Reshaping a minibinder against a DNA glycosylase

The starting design is a 70-residue helical minibinder that lays its second helix across a loop-rich patch of a putative 3-methyladenine DNA glycosylase from Enterousia. All structures here are computed, and every effect on binding is a judgment from modelling, with nothing measured.

Target sequence: MPLPREFYLQDPFVAARELVGAWLCRQMPDGSFIRARICELELYLDNDRACHAFGGRCTPRNDAMFMAGGHAYVYLCYGLHNMLNIVLGPAGTPAAVLIRALEYDDCNGPGKLCKTLNITRADNKLDLTRGEKIWIDARDTLPKIKTGPRIGVDYAGADAGLPYRFLIANSPYISKPIK

Starting binder: NPDELDIDEVKGVSKKDKKKIKELLEEFGLGKDMSKSEILHQMYELATEKDAMIVQKFAKKAGVKMDKDF

Folding the sequences together gives this model.
């Protein structure tokens, strides 16, 4: 059962933690189906210099972040790698989690998982509550969660140290361990 | 100020590419109260594949490393 809208409208920290261990579901264009546990994600908020929407910045490239929670925000990083973000919070209040890894082969990185699941910018703004193409099912077990700094955001100054990366402790599928 | 972006002072970059960087600054709402590194990393992440290559080349000439291969 797809997670409902009200799940994604929760406090972003609550939703982010509850997405760790949840099932990312992908109905592939070729007819195959992939269901994989989310094992690593990162939270981005509008008061955070690492966020595309810092200070309320809204452009045609990131306007998905301003939709109601439960929509996908997919962008093409470096012009090479699709990045899947899950929008959180009420419409007009930008917040999102970047999905960094899944417990599935060739999914131990945000670009890798999008390649494996054929997630592209064509999926930007997809409504994840409809149970079509891409959606998320609630976790069925409570994982041991570790938190730490996000990957690749040193340019954000003091905000680079924020403990906004959440992962399943000791999972071999994560992209980068926490010390 | 070495942390500030001055597009016209960056050497080894064509006039055309400097114009593109200025256009992207405006399009993405970047620049105010942001360091050079913040601006160029955000710009690179938001740019299309064609413009991202221009941003990457510009960032190299501006002294900002932004290779993030996965």
């Amino acid at each position: 059962m797809p997670l409902p809208r009200e799940f994604y409208l929760q406090d972003p920290f609550v939703a982010a933690r509850e997405l760790v261990g949840a099932w990312l579901c992908r109905q592939m264009p070729d007819g195959s189906f992939i269901r994989a546990r989310i094992c690593e994600l990162e939270l981005y908020l509008d008061n955070d210099r690492a966020c595309h929407a810092f200070g309320g910045r809204c452009t045609p490239r990131n306007d998905a972040m301003f939709m109601a929670g439960g929509h996908a925000y997919v962008y093409l990083c470096y012009g090479l790698h699709n990045m899947l973000n899950i929008v959180l919070g009420p419409a007009g209040t930008p917040a999102a989690v970047l999905i960094r890894a899944l417990e599935y082969d060739d999914c131990n990185g945000p670009g890798k998982l999008c390649k494996t699941l054929n997630i592209t910018r064509a999926d930007n703004k997809l409504d994840l509550t409809r149970g079509e193409k891409i959606w998320i099912d609630a976790r069925d077990t409570l994982p041991k969660i570790k938190t730490g700094p996000r990957i690749g955001v040193d340019y954000a100054g003091a905000d680079a140290g924020l403990p906004y990366r959440f992962l399943i402790a000791n999972s071999p599928y994560i992209s980068k361990p926490i010390k | 100020n070495p942390d500030e972006l001055d597009i016209d002072e960056v050497k080894g970059v064509s006039k055309k590419d400097k114009k593109k960087i200025k256009e992207l600054l405006e399009e993405f709402g970047l620049g105010k109260d942001m360091s050079k590194s913040e601006i160029l990393h955000q710009m690179y992440e938001l740019a299309t594949e064609k413009d991202a290559m221009i941003v990457q080349k510009f960032a190299k000439k501006a002294g900002v490393k932004m290779d993030k291969d996965f």

On the binder's second helix, Glu38 forms a salt bridge with target Arg49, Glu45 hydrogen bonds to target His52, and His41 rests on target Tyr155. From the first helix, Glu27 and Phe28 meet target Arg61. At the binder's tail, Phe70 nestles against target Tyr78, His81 and Met83.

Each mutant is built on the best design so far, the incumbent, and compared with it. Swaps are always in the binder, and the residues they contact belong to the target.

The first mutant combines Glu38Trp and His41Tyr, and predicted binding is reduced. Both original residues lie against Tyr155, and tryptophan cannot replace the glutamate's salt bridge to Arg49. Lost charge or added bulk could be responsible, but the mutant has no reliable placement to inspect.

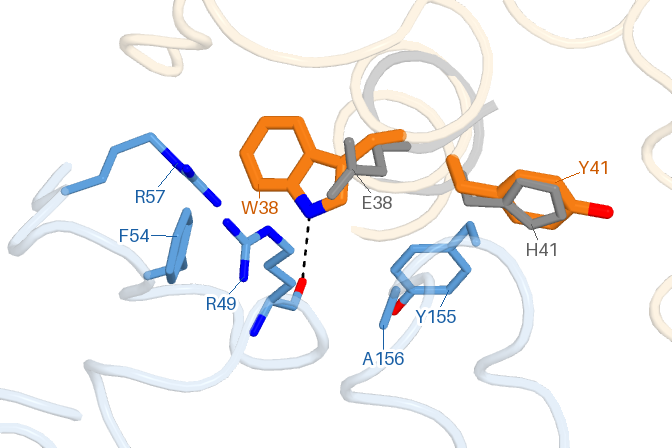
Glu38Trp and His41Tyr near target Arg49 and Tyr155, with old side chains gray, new ones orange and target residues blue. The close-ups each come from a single predicted structure, whose polar contacts are dashed; a bond that most other predictions lack is treated as absent in the text.

With Leu46Pro and Phe70Ile, predicted binding is essentially unchanged. Proline gives up leucine's contact with His52 but keeps the backbone hydrogen bond to Arg61. Isoleucine covers the same patch as phenylalanine and adds Cys77, suggesting that an aromatic ring is optional here. The starting design stays.

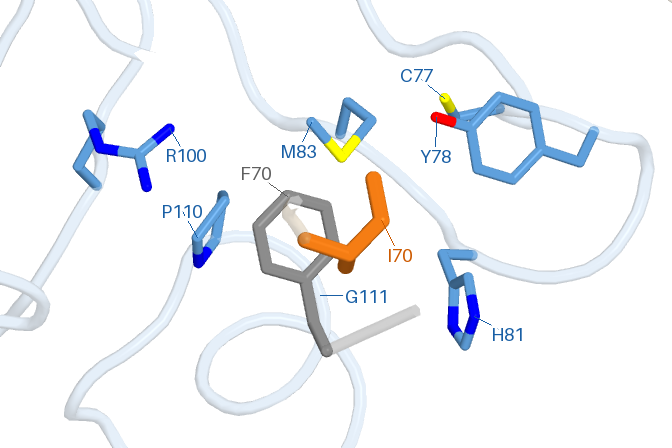
Phe70Ile beside target Cys77, Tyr78, His81 and Met83.

Glu27Arg plus Ala52Leu is predicted to weaken binding. The first swap puts a positive charge where there was a salt bridge to Arg61, and the second enlarges a small residue lying against Tyr78. Repulsion and crowding are both plausible, though the model cannot dock this mutant with confidence.

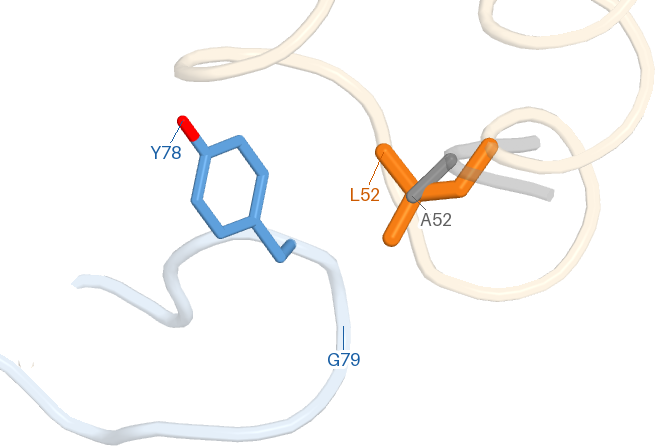
Ala52Leu next to target Tyr78 and Gly79.

Gly29Ala with Leu30Ile scores far below the incumbent. In this loop after the first helix, Gly29 grazes Arg57 and Thr59, while Leu30 leans on Arg57. Both replacements restrict the backbone, which may disturb the turn, but no trustworthy pose emerges to check that idea.

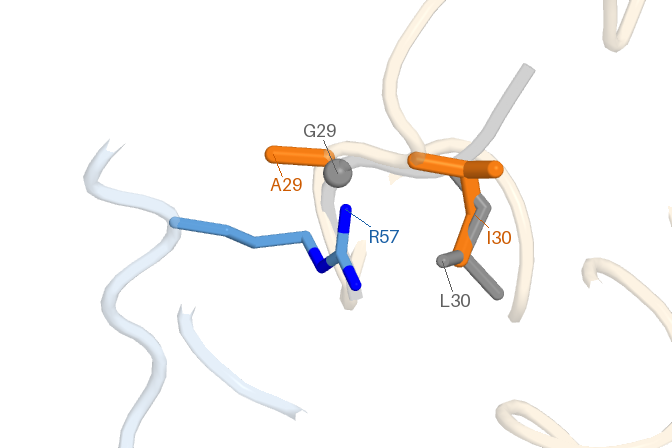
Leu30Ile and Gly29Ala near target Arg57, with the mutant laid onto the earlier design's pose.

Gln42His and Tyr44Met together are predicted to strengthen binding greatly, and this mutant becomes the incumbent. Histidine keeps glutamine's hydrogen bond to the Arg49 backbone and its contact with His52. It drops the bond to Cys51 but adds packing against Ala50 and Tyr155, as suits a flat, polar ring.

Met44 lies against Tyr78 as the tyrosine did, and their backbones now share a hydrogen bond. Perhaps the flexible side chain lets the helix settle closer. The binder's tail also engages further, with Met66 meeting Tyr78 and the Phe70 backbone bonding to Gly111. Neither swap can be credited alone.

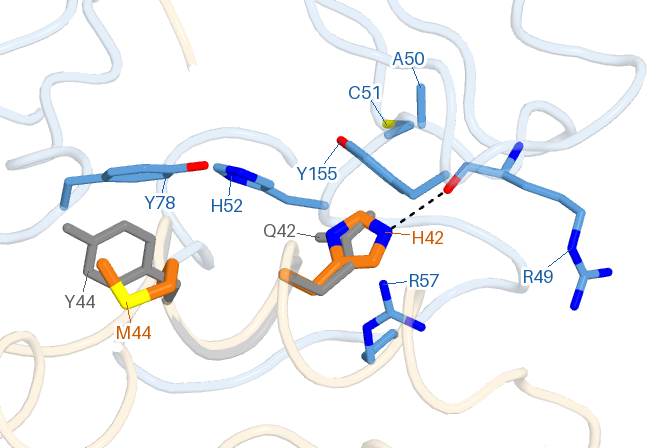
Gln42His and Tyr44Met among target Arg49, Ala50, His52, Tyr78 and Tyr155.

Next come Phe28Gly and Met44Gln, which are predicted to destabilize the complex severely. Glutamine preserves methionine's contacts with Tyr78, whereas glycine leaves nothing to pack against Arg61. That makes position 28 the likelier culprit, especially as glycine also tends to loosen helices.

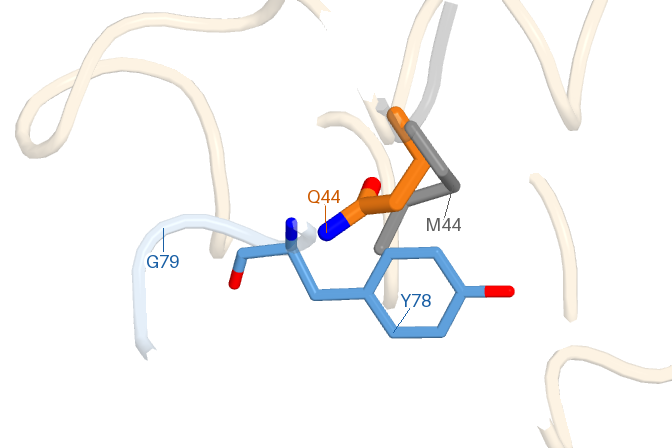
Met44Gln beside target Tyr78 and Gly79.

For Ser37Asn with His41Asn, predicted binding is improved, and both swaps are carried forward. Ser37 only brushed Tyr155, but Asn37 packs against it, and Asn41 maintains the contact histidine made. Compact amides seem to suit this ring and its polar hydroxyl. New hydrogen bonds may contribute too: binder Glu45 reaches Tyr155, while binder Gln56 and Lys68 bond to Tyr78.

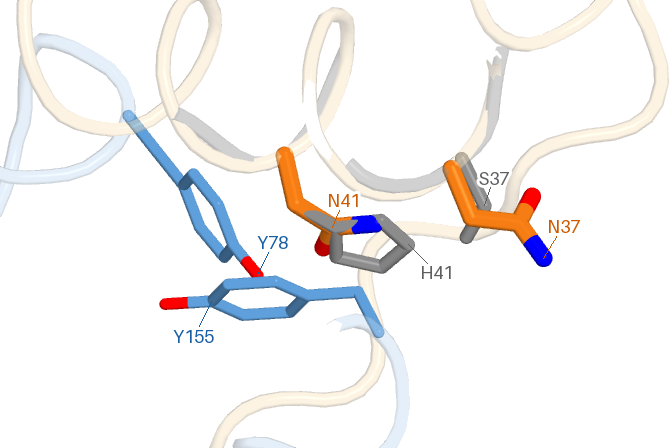
His41Asn and Ser37Asn with target Tyr78 and Tyr155.

Pairing Glu45Met with Lys68Tyr is predicted to impair binding heavily. Methionine still touches His52 and Tyr155 but cannot reproduce glutamate's hydrogen bonds to them. Tyr68 stays against Tyr78, yet loses the backbone bond to it and the contact with Gly152. Packing appears to be a poor substitute for these polar links.

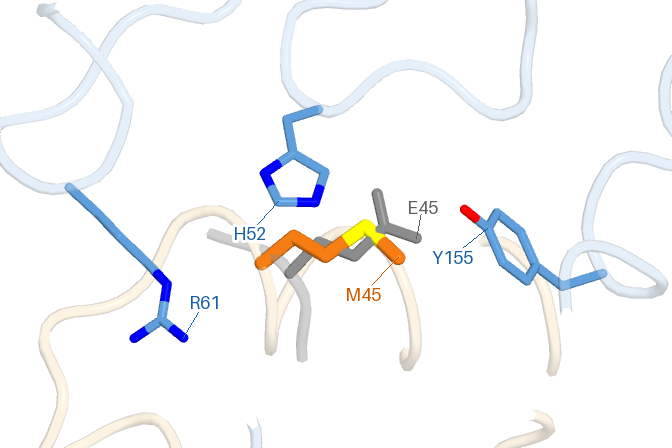
Glu45Met near target His52, Arg61 and Tyr155, with the old binder laid onto the new pose.

A mutant carrying Glu38Lys and Met44Trp scores far below the incumbent. Lysine reverses the charge facing Arg49, and tryptophan brings a large, rigid ring to the close approach at Tyr78. With no dependable pose, either explanation remains a guess.

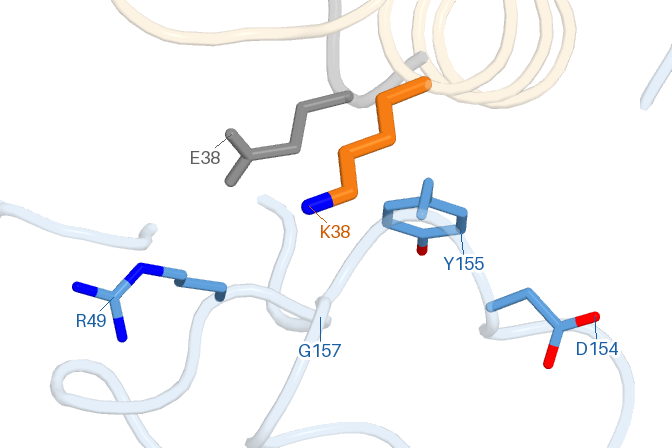
Glu38Lys near target Arg49, Asp154 and Tyr155.

Gln56Ala alongside Phe70Ala reduces predicted binding. Position 56, on the third helix, loses its hydrogen bond to the Tyr78 backbone. Ala70 still meets His81 and bonds to Gly111 through its backbone, but lets go of Cys77, Tyr78, Met83 and Lys112. New bonds from binder Asp67 to the Asp154 and Tyr155 backbones apparently do not compensate.

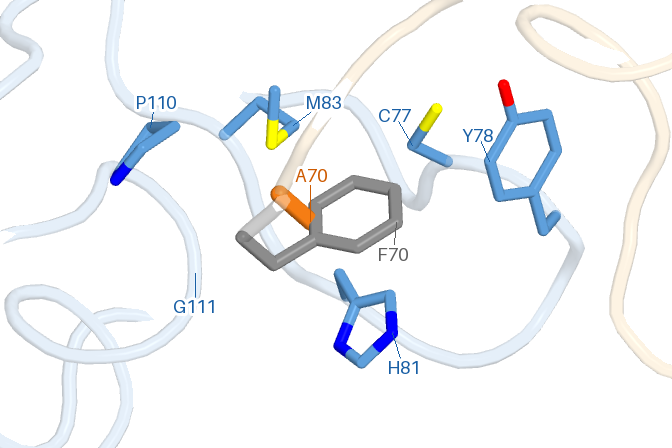
Phe70Ala beside target Cys77, Tyr78, His81 and Met83.

Asn41His and Glu45Tyr are predicted to weaken binding. Position 41 reverts to its original residue and still rests on Tyr155. Tyr45 packs against His52 and Tyr75 without glutamate's hydrogen bonds, and binder His42 slips away from Ala50 and His52. The larger ring may be displacing its neighbor.

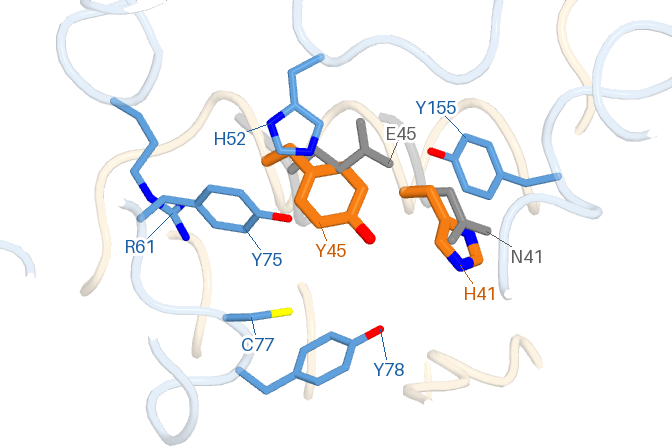
Glu45Tyr and Asn41His near target His52, Tyr75 and Tyr155, with the old binder laid onto the new pose.

Thr48Ile with Phe70Ala leaves predicted binding about level, so the incumbent stays. In the loop after the second helix, isoleucine extends threonine's contact with Arg121 to Arg61 and Leu76, although binder Glu49 loses its salt bridge to Arg121. Ala70 again sheds most of its packing, but keeps its backbone bonds to Gly111 and Lys112. Either the ring is dispensable or the isoleucine offsets its loss.

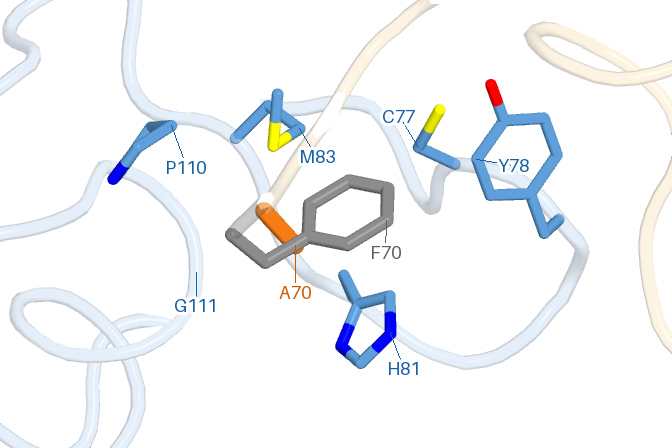
Phe70Ala with target Tyr78, His81, Met83 and Gly111.

After Phe28Met and Gln56Glu, predicted binding is effectively unchanged, and neither swap is kept. Methionine takes over the packing on Arg61, consistent with a need for hydrophobic bulk of no particular shape. Glu56 makes no lasting target contact, so the glutamine's bond to Tyr78 looks nonessential.

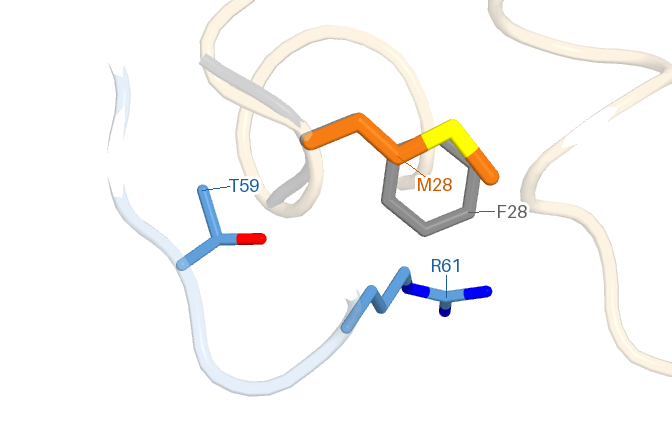
Phe28Met beside target Thr59 and Arg61.

Asp67Ala plus Phe70Arg scores below the incumbent. Ala67 packs on Gly152 and Tyr155, where the aspartate only skimmed Tyr78. Arg70 leaves His81, Met83 and the Gly111 and Lys112 backbones, forming a salt bridge with target Glu42 and hydrogen bonds with target Tyr44 and Tyr75. It also approaches the like charge of Arg100. That repulsion and the displaced tail may outweigh the new bonds.

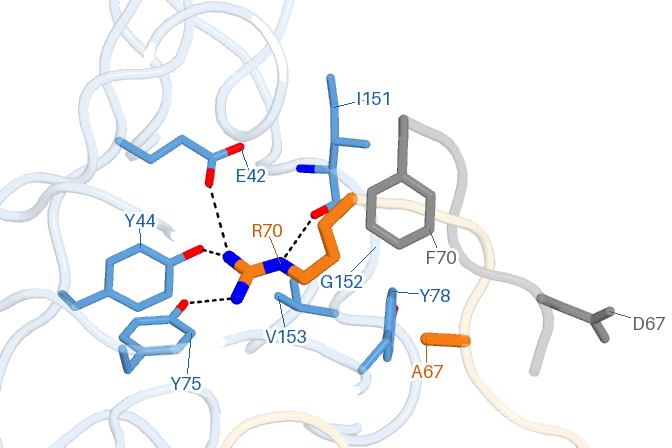
Phe70Arg and Asp67Ala near target Glu42, Tyr44, Tyr75 and Gly152, with the old binder laid onto the new pose.

Ala52Trp and Met66Leu are predicted to destabilize the complex. Tryptophan turns a glancing contact into packing on Tyr78, Gly79 and Leu80, while leucine keeps methionine's contact with Tyr78. However, binder Gln56 and Phe70 lose their bonds to Tyr78 and Lys112, respectively. As with leucine at 52, there may be too little room.

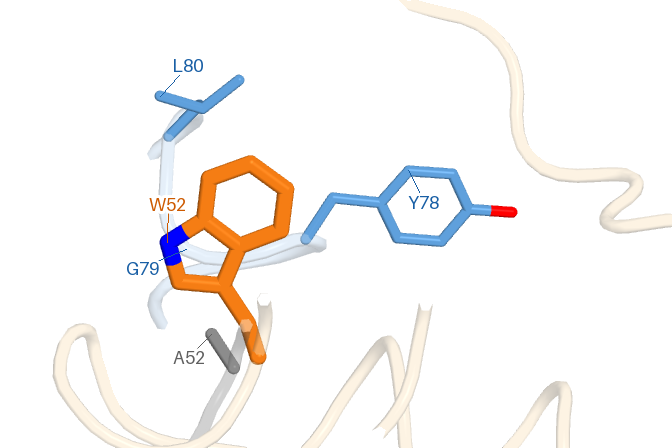
Ala52Trp against target Tyr78, Gly79 and Leu80.

With Ala47Leu and Gln56Ala, predicted binding is reduced. Leucine, like the alanine before it, only grazes Arg61 and Leu76, and Ala56 again loses the bond to Tyr78. Since Glu56 lost that bond without an evident penalty, the contacts do not readily explain this result.

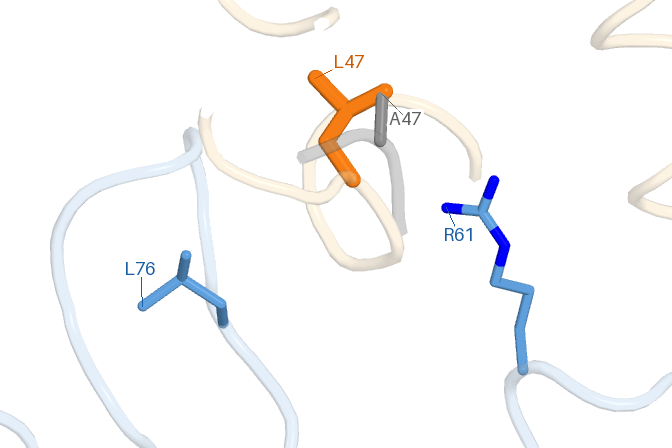
Ala47Leu near target Arg61 and Leu76.

Glu26Lys combined with Glu45Gly is predicted to impair binding sharply. Position 26 has no steady target contact in either form. Glycine removes the hydrogen bonds to His52 and Tyr155 and the packing on Cys77, while binder Met44, Gln56 and Lys68 all lose their bonds to Tyr78. This points to position 45, whose glutamate may help seat the whole interface.

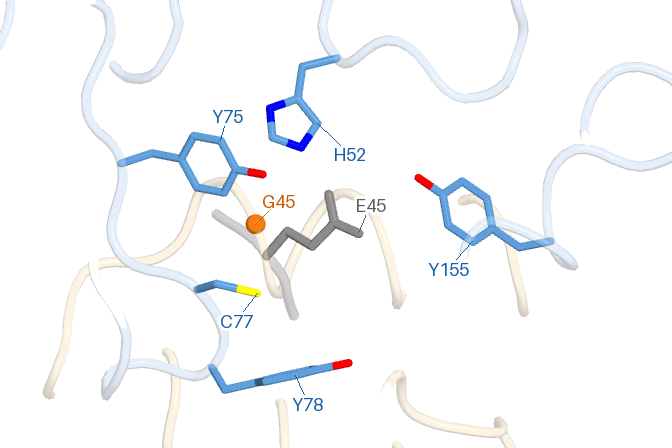
Glu45Gly among target His52, Cys77, Tyr78 and Tyr155.

The best design overall carries Ser37Asn, His41Asn, Gln42His and Tyr44Met, all on the second helix. It scores far above the start, and its interface is predicted with confidence.

Final binder: NPDELDIDEVKGVSKKDKKKIKELLEEFGLGKDMSKNEILNHMMELATEKDAMIVQKFAKKAGVKMDKDF

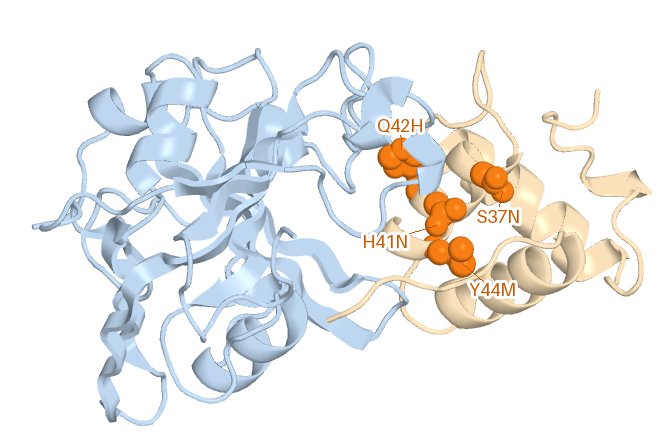
The final complex, with the target pale blue, the binder pale orange and side chains that differ from the start as orange spheres.

Because the swaps came in pairs, lessons about single positions are inferences. The predictions favor a central helix that meets target His52 and Tyr155 with polar side chains: glutamate at binder position 45, histidine at 42 and asparagines at 37 and 41. They also favor methionine at 44, with its backbone bonded to target Tyr78.

Around that core, the preferred binder has acids at 27 and 38 facing target Arg61 and Arg49, a sizable hydrophobic residue at 28, and its original Gly29 and Leu30. Position 70 tolerates different nonpolar residues, and the tail's backbone bonds may matter as much as that side chain. The predictions argue against positive charges near the target's arginines, bulk at 52, and above all giving up the hydrogen bonds of Glu45.